Fitting an antibody to a DUF4911 domain-containing protein

How does an antibody cover a surface that is partly oily and partly charged? That is the problem posed by our target, a DUF4911 domain-containing protein from Desulfuromonadia. The site is mostly helical, with aromatic and aliphatic side chains alongside an arginine, an aspartate and a glutamate. Burying hydrocarbon is generally favorable, but taking water away from a charge has a cost.

The target sequence is: MIEQGEITRYFQLERRDLVYLKFIVEAYEGLATLSTADRERGIVVISYHRHFAEDLDALLTALGTEIALQEVTGMENLLHA

The starting antibody variable domains are: VH: QVQLQESGPGLVKPSETLSLTCTVSGFIIENYFWHWVRQAPGKGLEWLGVILFGGVTFYNTPFTSRLTISVDTSKNQFSLKLSSVTAADTAVYYCARLSSRALLHWGQGTLVTVSS VL: EIVLTQSPDFQSVTPKEKVTITCRASQSDLGYLHWYQQKPDQSPKLLIKHASTLLSGIPSRFSGSGSGTDFTLTINSLEAEDAATYYCQQSLPPPSTFGQGTKLEIK

The two are predicted to dock like this:
């Protein structure tokens, strides 16, 4: 059930923006979880249930006007190294 | 270009609620983060709070019990209410839009005087 | 809360001189330090974001530098129109705070 509905996305941003991103995302209780995949490269993981996809996309769009968020694809392969 | 315009009563009695509205043009209000900042006569700038996507707010610590910021998407407006005002709340009140973490667009400001 | 202390509070300056205004933060790790100019009866105007990035349309005589706890706004050849009050601001973490301001007047 959790795996059937859970979406995981990877983003790269400047390291100074990590604290801000975490602060903002956590203000939306239950929307998503955020963790750091690579602190040195500024890569974070955002995981959420598909039912919240529209709300999360809207939040990330609004955040993109404030900080540089670049979605990264293929991170699963890179992280297996 | 973005234009922000504050409006509301210029005079408020002590113990009452100060209420201001910022009308936004040039941007869809839901897509950005909106701030209130004030400046007492002859004094510096004081950040009051911000409203984010979905109605999430952060308020400056001294104001957490008295301040409410809200959005009316149908009118493309956001508002400030400050309850239980005193003479110390006399100030020019500014609305502003955040861009790249800085306050890029400001309203012209409106003076609110708290007096009997 | 991060306290920003500007220096000087007031300075009377001669045109074409170099002016330096400082902003000291009570703790380091500021990601977002900005500078604003405010002329009498006007709204603040953003000059510099992220300590050193000059906004489009702002004269090149303005510059910003610094990191950690010590930040500087420099006007490299003051013009009469630069008479104003200058504020630094930190925008992370909340609450956002401003310095107390530095007023520049022309001699």
């Amino acid at each position: 059930m959790i795996e059937q509905g859970e979406i995981t996305r990877y983003f790269q941003l400047e390291r100074r923006d990590l604290v801000y991103l975490k602060f903002i995302v956590e203000a939306y209780e239950g929307l998503a979880t955020l963790s750091t995949a690579d602190r040195e490269r500024g890569i974070v993981v955002i995981s959420y249930h598909r039912h919240f996809a529209e709300d999360l996309d809207a939040l990330l769009t609004a955040l993109g006007t404030e900080i540089a968020l670049q979605e990264v694809t293929g991170m699963e392969n890179l992280l297996h190294a | 270009q973005v234009q922000l315009q504050e409006s509301g009563p210029g005079l408020v009695k002590p113990s009452e609620t100060l209420s201001l509205t910022c009308t936004v043009s040039g941007f869809i209000i839901e897509n950005y983060f909106w701030h209130w900042v004030r400046q007492a006569p002859g004094k510096g700038l004081e950040w009051l709070g911000v409203i984010l996507f979905g109605g999430v707010t952060f308020y400056n610590t001294p104001f957490t019990s008295r301040l409410t910021i809200s959005v009316d998407t149908s009118k493309n407006q956001f508002s400030l209410k400050l309850s239980s005002v005193t003479a110390a709340d006399t100030a020019v009140y500014y609305c502003a839009r955040l861009s790249s973490r800085a306050l890029l667009h400001w309203g012209q400001g409106t003076l609110v005087t708290v007096s009997s | 809360e991060i306290v920003l202390t500007q220096s000087p509070d007031f300075q009377s300056v001669t045109p074409k001189e170099k002016v330096t205004i400082t902003c000291r933060a009570s703790q380091s790790d500021l990601g977002y330090l900005h500078w604003y100019q405010q002329k009498p009866d006007q709204s603040p105007k953003l000059l510099i974001k992220h300590a050193s990035t000059l906004l489009s349309g702002i004269p090149s005589r303005f510059s910003g530098s610094g990191s950690g706890t010590d930040f500087t706004l420099t006007i490299n050849s003051l013009e009469a129109e630069d008479a104003a009050t200058y504020y630094c601001q930190q925008s992370l973490p909340p609450p956002s705070t401003f310095g107390q301001g530095t007023k520049l007047e022309i001699k």

Every structure and binding effect here is computed rather than measured, so however reasonable it looks, it remains a prediction. Antibody residues carry H: for the heavy chain or L: for the light, numbered sequentially along each chain, and target residues have no prefix. We compare each variant with the baseline, the best design up to that point.

We begin in the second heavy-chain loop with H:Phe58 to Tyr, which is predicted to be harmful. The original ring rests against the target's Phe23 and Ala27. Tyrosine adds a hydroxyl that may find no partner on this nonpolar patch, although the variant gives no reliable structure in which to check.

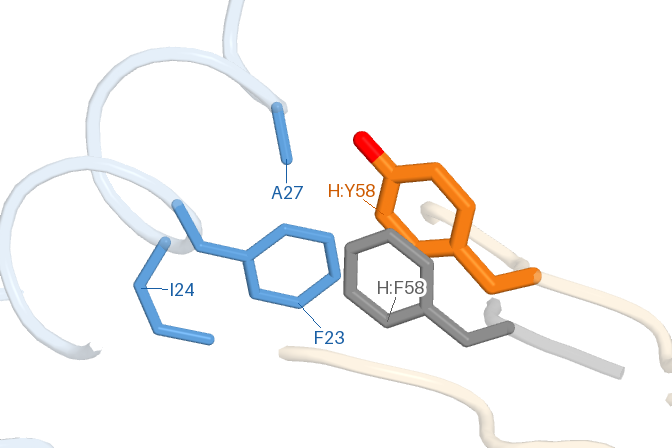
H:Phe58 to Tyr, with the old side chain in gray, the new one in orange, and target residues Phe23, Ile24 and Ala27 in blue. In every panel, a dashed line is a polar contact in that particular model; the text goes by what most predictions agree on, which may be fewer bonds.

In the third heavy-chain loop, H:Arg101 to Leu is predicted to be harmful. Arginine lies along Tyr20, Glu66 and Ile67 and makes a backbone hydrogen bond with Glu66. Where leucine would sit is uncertain, but it plausibly lacks the reach and positive charge that suit this acidic neighborhood.

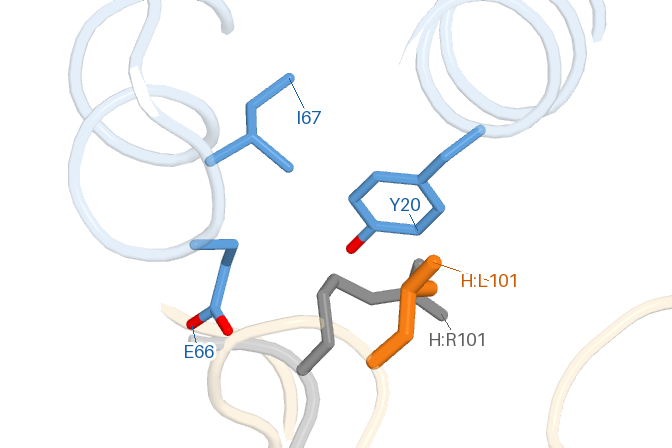
H:Arg101 to Leu, beside the target's Tyr20, Glu66 and Ile67.

For H:Leu52 to Ser, in the second heavy-chain loop, the predicted effect is harmful. Leucine meets Ile24, hydrocarbon against hydrocarbon. A small, polar serine would probably leave that surface poorly covered, though its placement is unresolved.

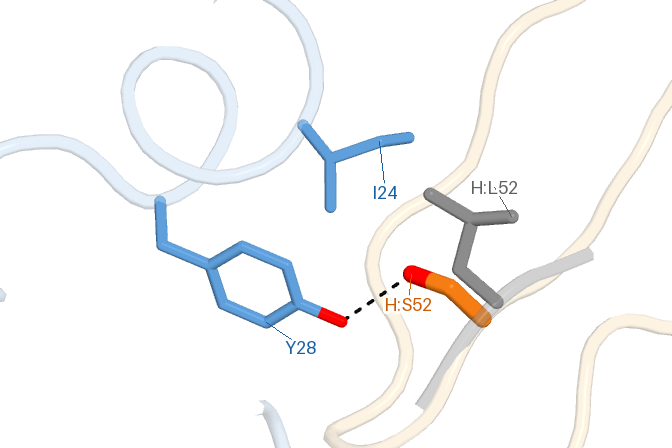
H:Leu52 to Ser, with the target's Ile24 and Tyr28.

Now take two edits together, H:Phe33 to Met and H:Phe53 to Tyr. The pair is predicted to be harmless, with no real gain, so the baseline stays. H:Phe33, in the first heavy-chain loop, covers Ala62, Leu63 and Glu66. H:Phe53, in the second, touches Tyr28, Ala58 and Leu59 and has a backbone hydrogen bond to Tyr28. We have no dependable view of the replacements, but methionine remains hydrophobic and tyrosine remains aromatic, which may explain the tolerance.

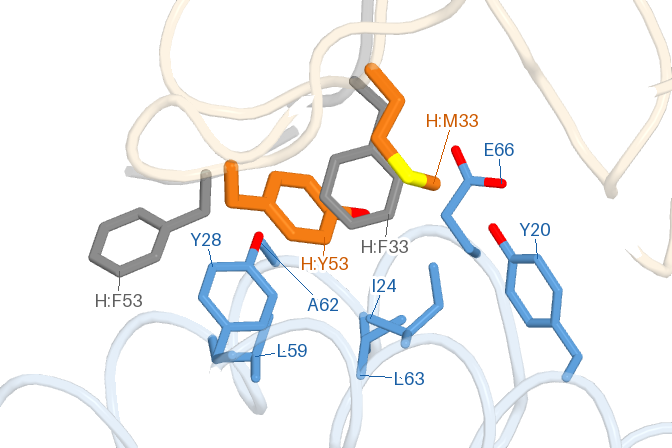
H:Phe33 to Met and H:Phe53 to Tyr, among target residues including Tyr28, Leu59, Ala62 and Leu63.

What about H:Phe33 to Lys? It is predicted to be harmful. You might imagine lysine pairing with Glu66, but the ring it replaces also covers Ala62 and Leu63. With no trustworthy structure, we can only infer that a charge is poorly accommodated beside those nonpolar residues.

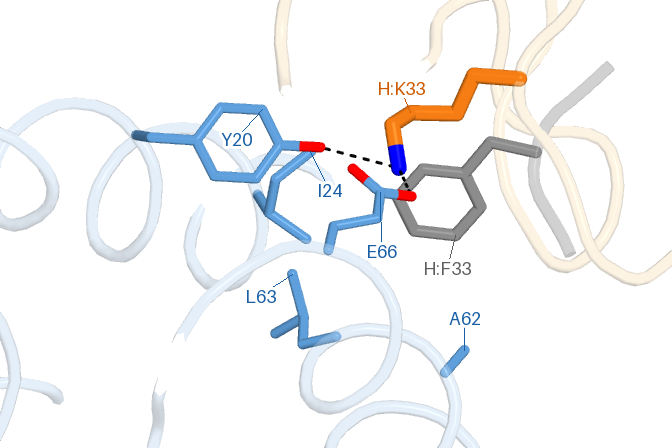
H:Phe33 to Lys, near the target's Ala62, Leu63 and Glu66.

The edit H:Arg101 to Phe is predicted to be harmful. A ring could in principle lie against Tyr20, as arginine does, but no clear arrangement emerges. Since leucine also fares poorly, hydrophobic bulk seems an inadequate substitute for a flexible, positive side chain near Glu66.

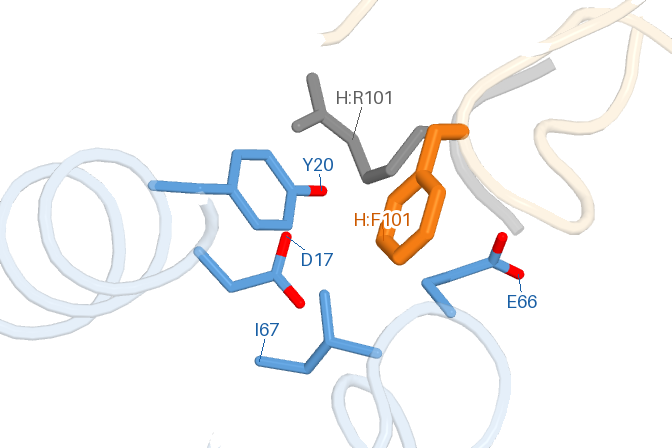
H:Arg101 to Phe, with the target's Asp17, Tyr20, Glu66 and Ile67.

Combining H:Tyr32 to His with H:Phe53 to Pro is predicted to be helpful, and both edits enter the baseline. In the first heavy-chain loop, histidine touches Thr65 as tyrosine does. Proline keeps the backbone hydrogen bond to Tyr28 and the contacts with Ala58 and Leu59, while trading packing against Tyr28 for packing against Ala62. H:Asn31 also comes to rest on Thr61. The compact proline may steady its loop against the helix, but we cannot assign the gain to either edit alone.

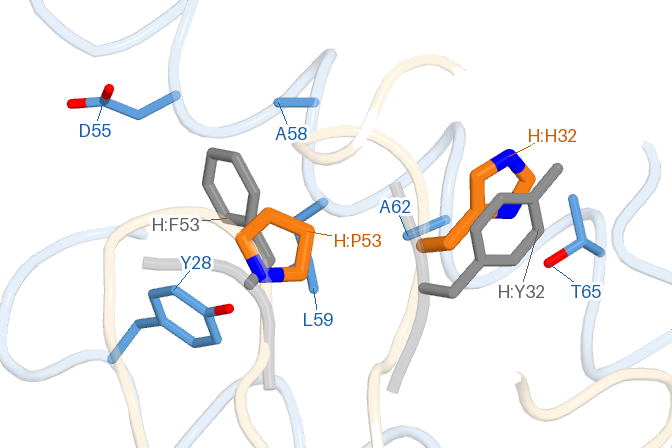
H:Tyr32 to His and H:Phe53 to Pro, with the target's Tyr28, Ala58, Leu59, Ala62 and Thr65.

On this baseline we revisit H:Phe58 to Tyr, and again it is predicted to be harmful. Phenylalanine still sits on Phe23 and Ala27, and tyrosine still cannot be placed with assurance. The same result in both backgrounds suggests that the hydroxyl itself is the difficulty.

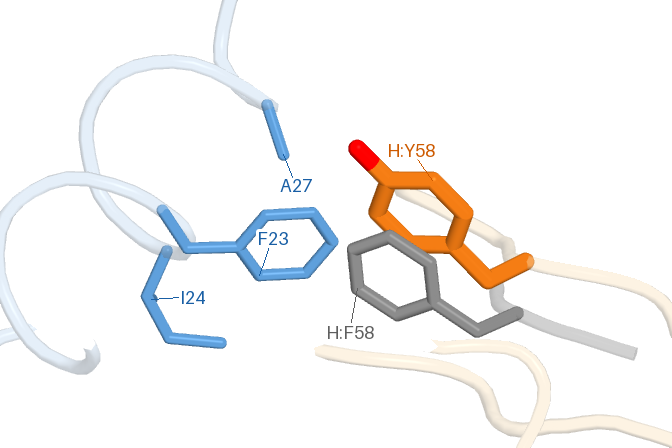
H:Phe58 to Tyr, beside the target's Phe23, Ile24 and Ala27.

Changing H:Phe33 to His is predicted to be very harmful. In this baseline the phenyl ring reaches Ile24 as well as Ala62, Leu63 and Glu66. Histidine's contacts are unknown, but its smaller, more polar ring is presumably a poor match for such oily surroundings.

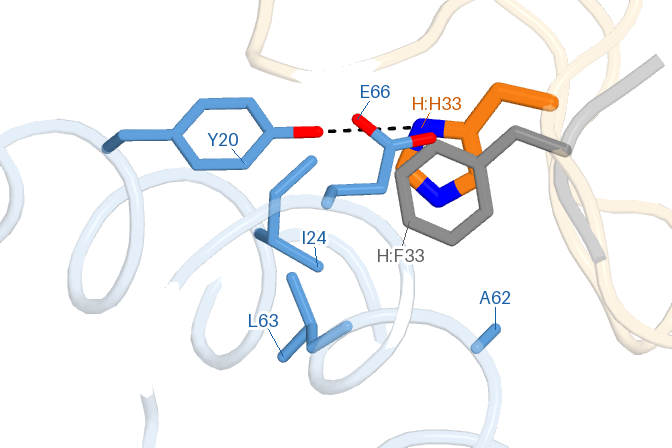
H:Phe33 to His, among the target's Ile24, Ala62, Leu63 and Glu66.

The next variant joins H:Val56 to Lys with H:Leu98 to His, and its predicted effect is strongly harmful. Valine, in the second heavy-chain loop, leans on Tyr28, while leucine, in the third, leans on Glu66. Both give way to more polar groups, which could disturb that packing. Without a credible structure or separate edits, we cannot divide the blame.

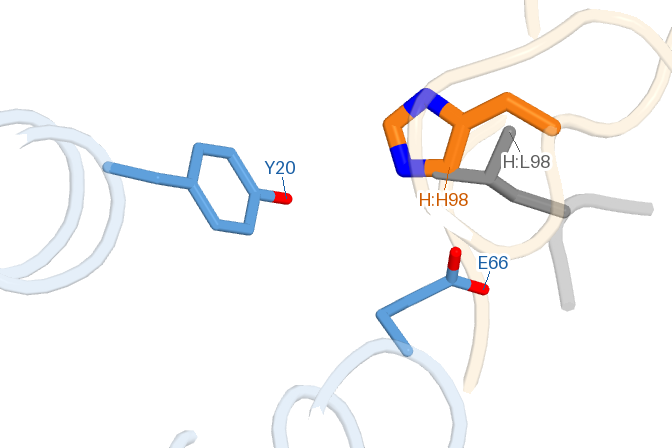
H:Leu98 to His, with the target's Tyr20 and Glu66.

Pairing H:Pro53 to Thr with H:Leu98 to His is predicted to be harmful. Threonine retains the backbone hydrogen bond to Tyr28 and touches Ala58 and Leu59, but misses Ala62. Histidine stays against Glu66 and adds a hydrogen bond to Tyr20. Meanwhile, H:Phe33 loses its packing against Glu66, and H:Arg101 its packing against Glu66 and Ile67. The new bond apparently fails to pay for the losses around it.

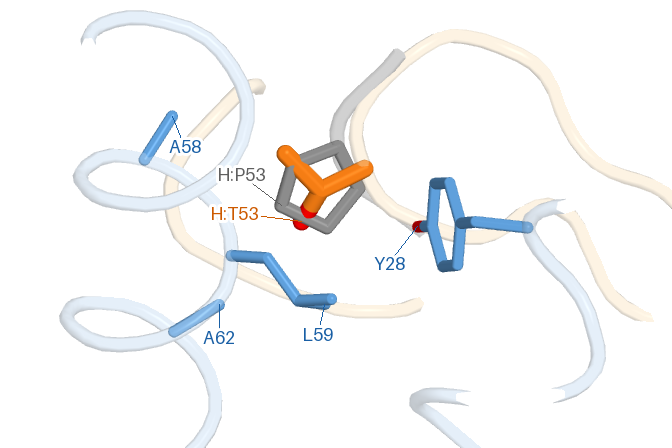
H:Pro53 to Thr, beside the target's Tyr28, Ala58, Leu59 and Ala62.

Then comes H:Phe33 to Trp, predicted to be severely harmful. The space that phenylalanine occupies among Ile24, Ala62, Leu63 and Glu66 may be too tight for an indole, though the new geometry is undetermined. Taken with lysine, histidine and methionine, this points to a preference for nonpolar side chains of moderate size.

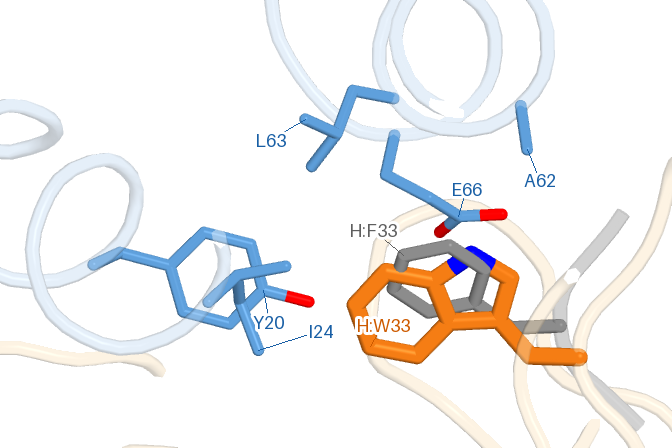
H:Phe33 to Trp, with the target's Tyr20, Ile24, Ala62, Leu63 and Glu66.

Over in the third light-chain loop, L:Pro93 to Leu is predicted to be very helpful, and we carry it forward. Proline touches Tyr20 and Phe23, and leucine keeps both while extending to Val19. In the first light-chain loop, L:Tyr32 also gains a hydrogen bond to Arg16. The longer, branched side chain probably covers this hydrophobic helix face more fully, and removing proline's constraint may let the loops settle differently.

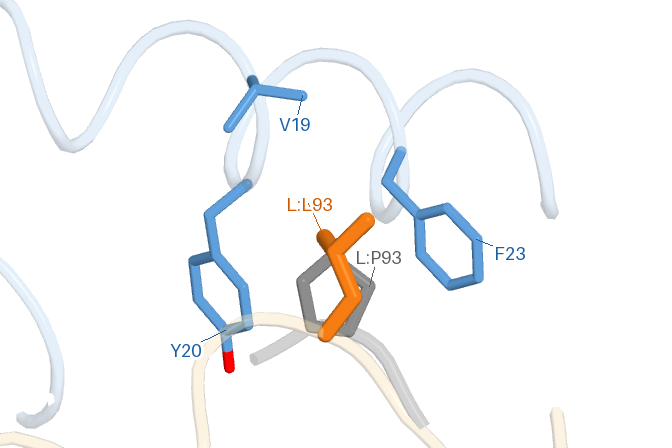
L:Pro93 to Leu, against the target's Val19, Tyr20 and Phe23.

Back on the heavy chain, H:Leu98 to Ser is predicted to be helpful and joins the baseline. Where leucine simply presses against Glu66, serine forms a hydrogen bond with it. A hydroxyl can stand in for some of the water that a carboxylate loses at an interface. Histidine is polar too, yet both variants containing it fare poorly, so small size may matter, although each of those carries another edit.

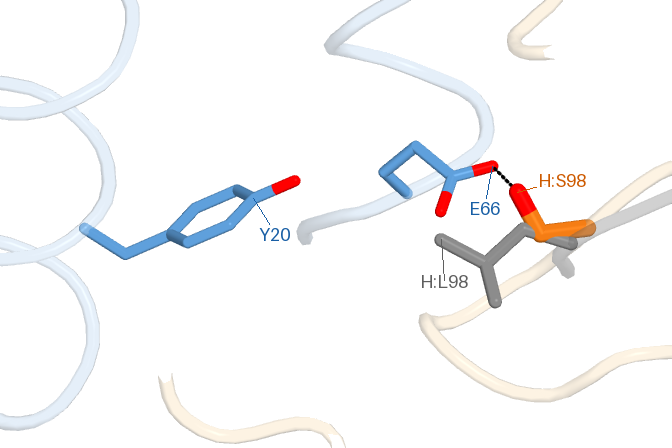
H:Leu98 to Ser, near the target's Tyr20 and Glu66.

With L:Tyr32 to Lys, the change is predicted to be harmless but no improvement, so tyrosine stays. Tyrosine lies against Arg16 and hydrogen bonds to both Arg16 and Asp17. Lysine exchanges these for a salt bridge with Asp17. Elsewhere, L:Leu30 loses its backbone hydrogen bond to Arg16, and H:Phe33 picks up Leu59. The gains and losses appear to cancel.

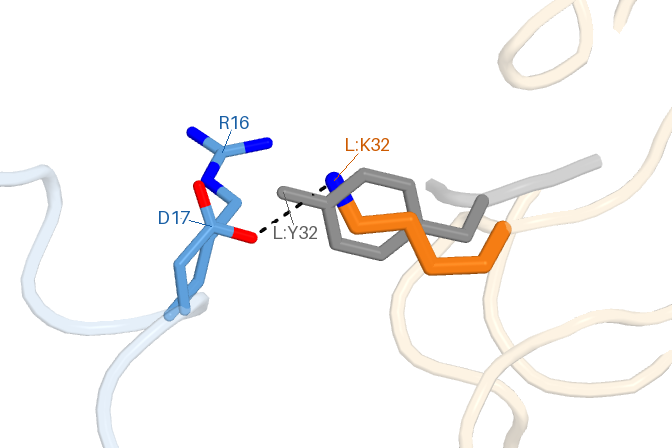
L:Tyr32 to Lys, beside the target's Arg16 and Asp17.

In the third heavy-chain loop, H:Ser100 to Thr is predicted to be neutral, and the baseline is unchanged. Either residue bonds through its backbone to the backbone of Thr65, which is probably why an added methyl matters little. H:His32 regains a contact with Thr65, without evident benefit.

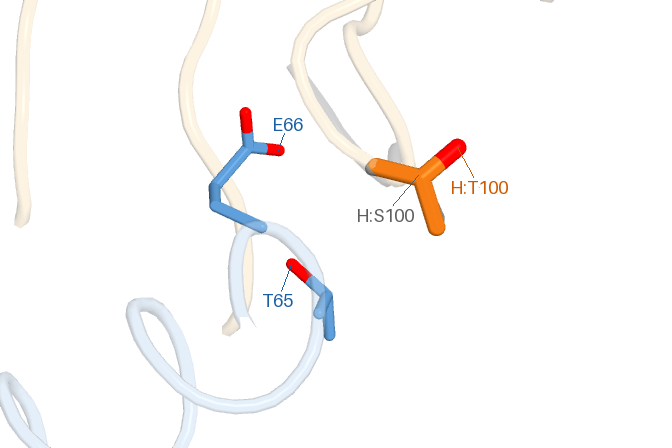
H:Ser100 to Thr, with the target's Thr65 and Glu66.

Consider H:Pro53 to Tyr. It is predicted to be harmless, roughly level with the baseline, and is not kept. Tyrosine preserves the backbone hydrogen bond to Tyr28 and the packing against Ala58 and Leu59. It gives up Ala62 but reaches Asp55, touching it and forming a hydrogen bond. However, H:Leu52 parts from Ile24, and H:Arg101 loses its backbone hydrogen bond to Glu66. The extra reach seems to be offset by a looser fit elsewhere.

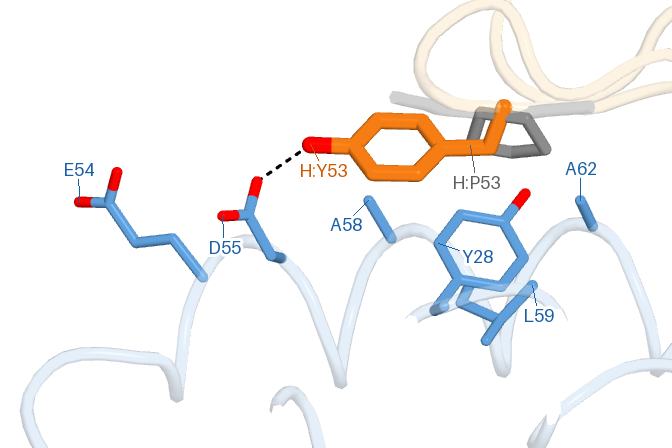
H:Pro53 to Tyr, among the target's Tyr28, Asp55, Ala58, Leu59 and Ala62.

Together, H:Phe33 to Met and H:Arg101 to Lys are predicted to be harmless, without displacing the baseline. Methionine covers Ala62, Leu63 and Glu66, as phenylalanine does. Lysine keeps arginine's packing against Tyr20, Glu66 and Ile67 and its backbone hydrogen bond, but lacks the salt bridge that arginine now makes with Asp17. L:Leu93 recovers a contact with Val19 that is absent from this baseline, while H:Leu52 loses one with Tyr28. Each edit preserves the basic chemistry of its position, which likely explains the even result.

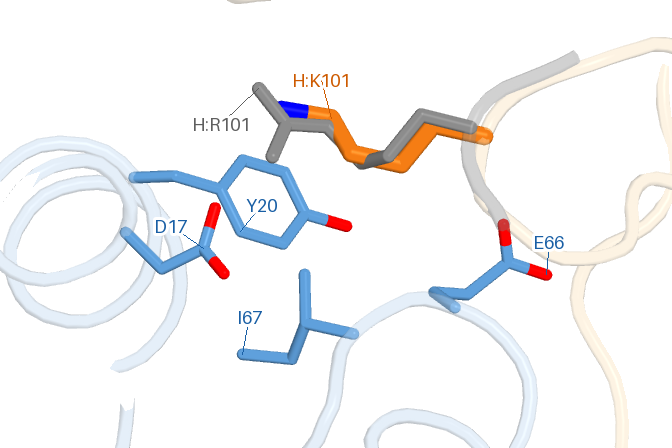
H:Arg101 to Lys, beside the target's Asp17, Tyr20, Glu66 and Ile67.

The best design overall therefore carries H:Tyr32 to His, H:Phe53 to Pro, H:Leu98 to Ser and L:Pro93 to Leu. It is predicted to bind far better than the start, and its interface is modelled with confidence.

Its sequence is: VH: QVQLQESGPGLVKPSETLSLTCTVSGFIIENHFWHWVRQAPGKGLEWLGVILPGGVTFYNTPFTSRLTISVDTSKNQFSLKLSSVTAADTAVYYCARSSSRALLHWGQGTLVTVSS VL: EIVLTQSPDFQSVTPKEKVTITCRASQSDLGYLHWYQQKPDQSPKLLIKHASTLLSGIPSRFSGSGSGTDFTLTINSLEAEDAATYYCQQSLLPPSTFGQGTKLEIK

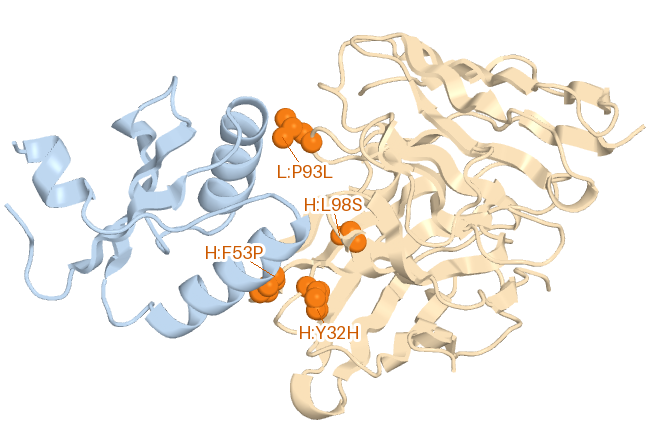
The whole final complex, with the target in pale blue, the antibody in pale orange, and side chains that differ from the start as orange spheres.

So what does this target want? Over its nonpolar surface, the predictions favor well-fitted hydrophobic side chains: L:Leu93 on Tyr20 and Phe23, H:Phe58 on Phe23, Ile24 and Ala27, H:Leu52 on Ile24 and Tyr28, and H:Phe33 on Ala62 and Leu63. Methionine appears acceptable in place of H:Phe33, though we see it only in paired edits. H:Pro53 is favored in combination with H:His32, and tyrosine does about as well as that proline, with the same backbone hydrogen bond to Tyr28.

Around the charges, the predictions favor polar partners. These are the small hydroxyl of H:Ser98 for Glu66, a long positive side chain such as H:Arg101 near Asp17 and Glu66, and L:Tyr32, or a lysine there, beside Asp17. H:Ser100 holds Thr65 through the backbone and tolerates threonine.

The predictions argue against adding a hydroxyl to H:Phe58, shrinking H:Leu52 to serine, making H:Arg101 hydrophobic, or replacing H:Phe33 with something charged, polar or as large as tryptophan. They favor a new hydrogen bond most when the surrounding contacts survive it.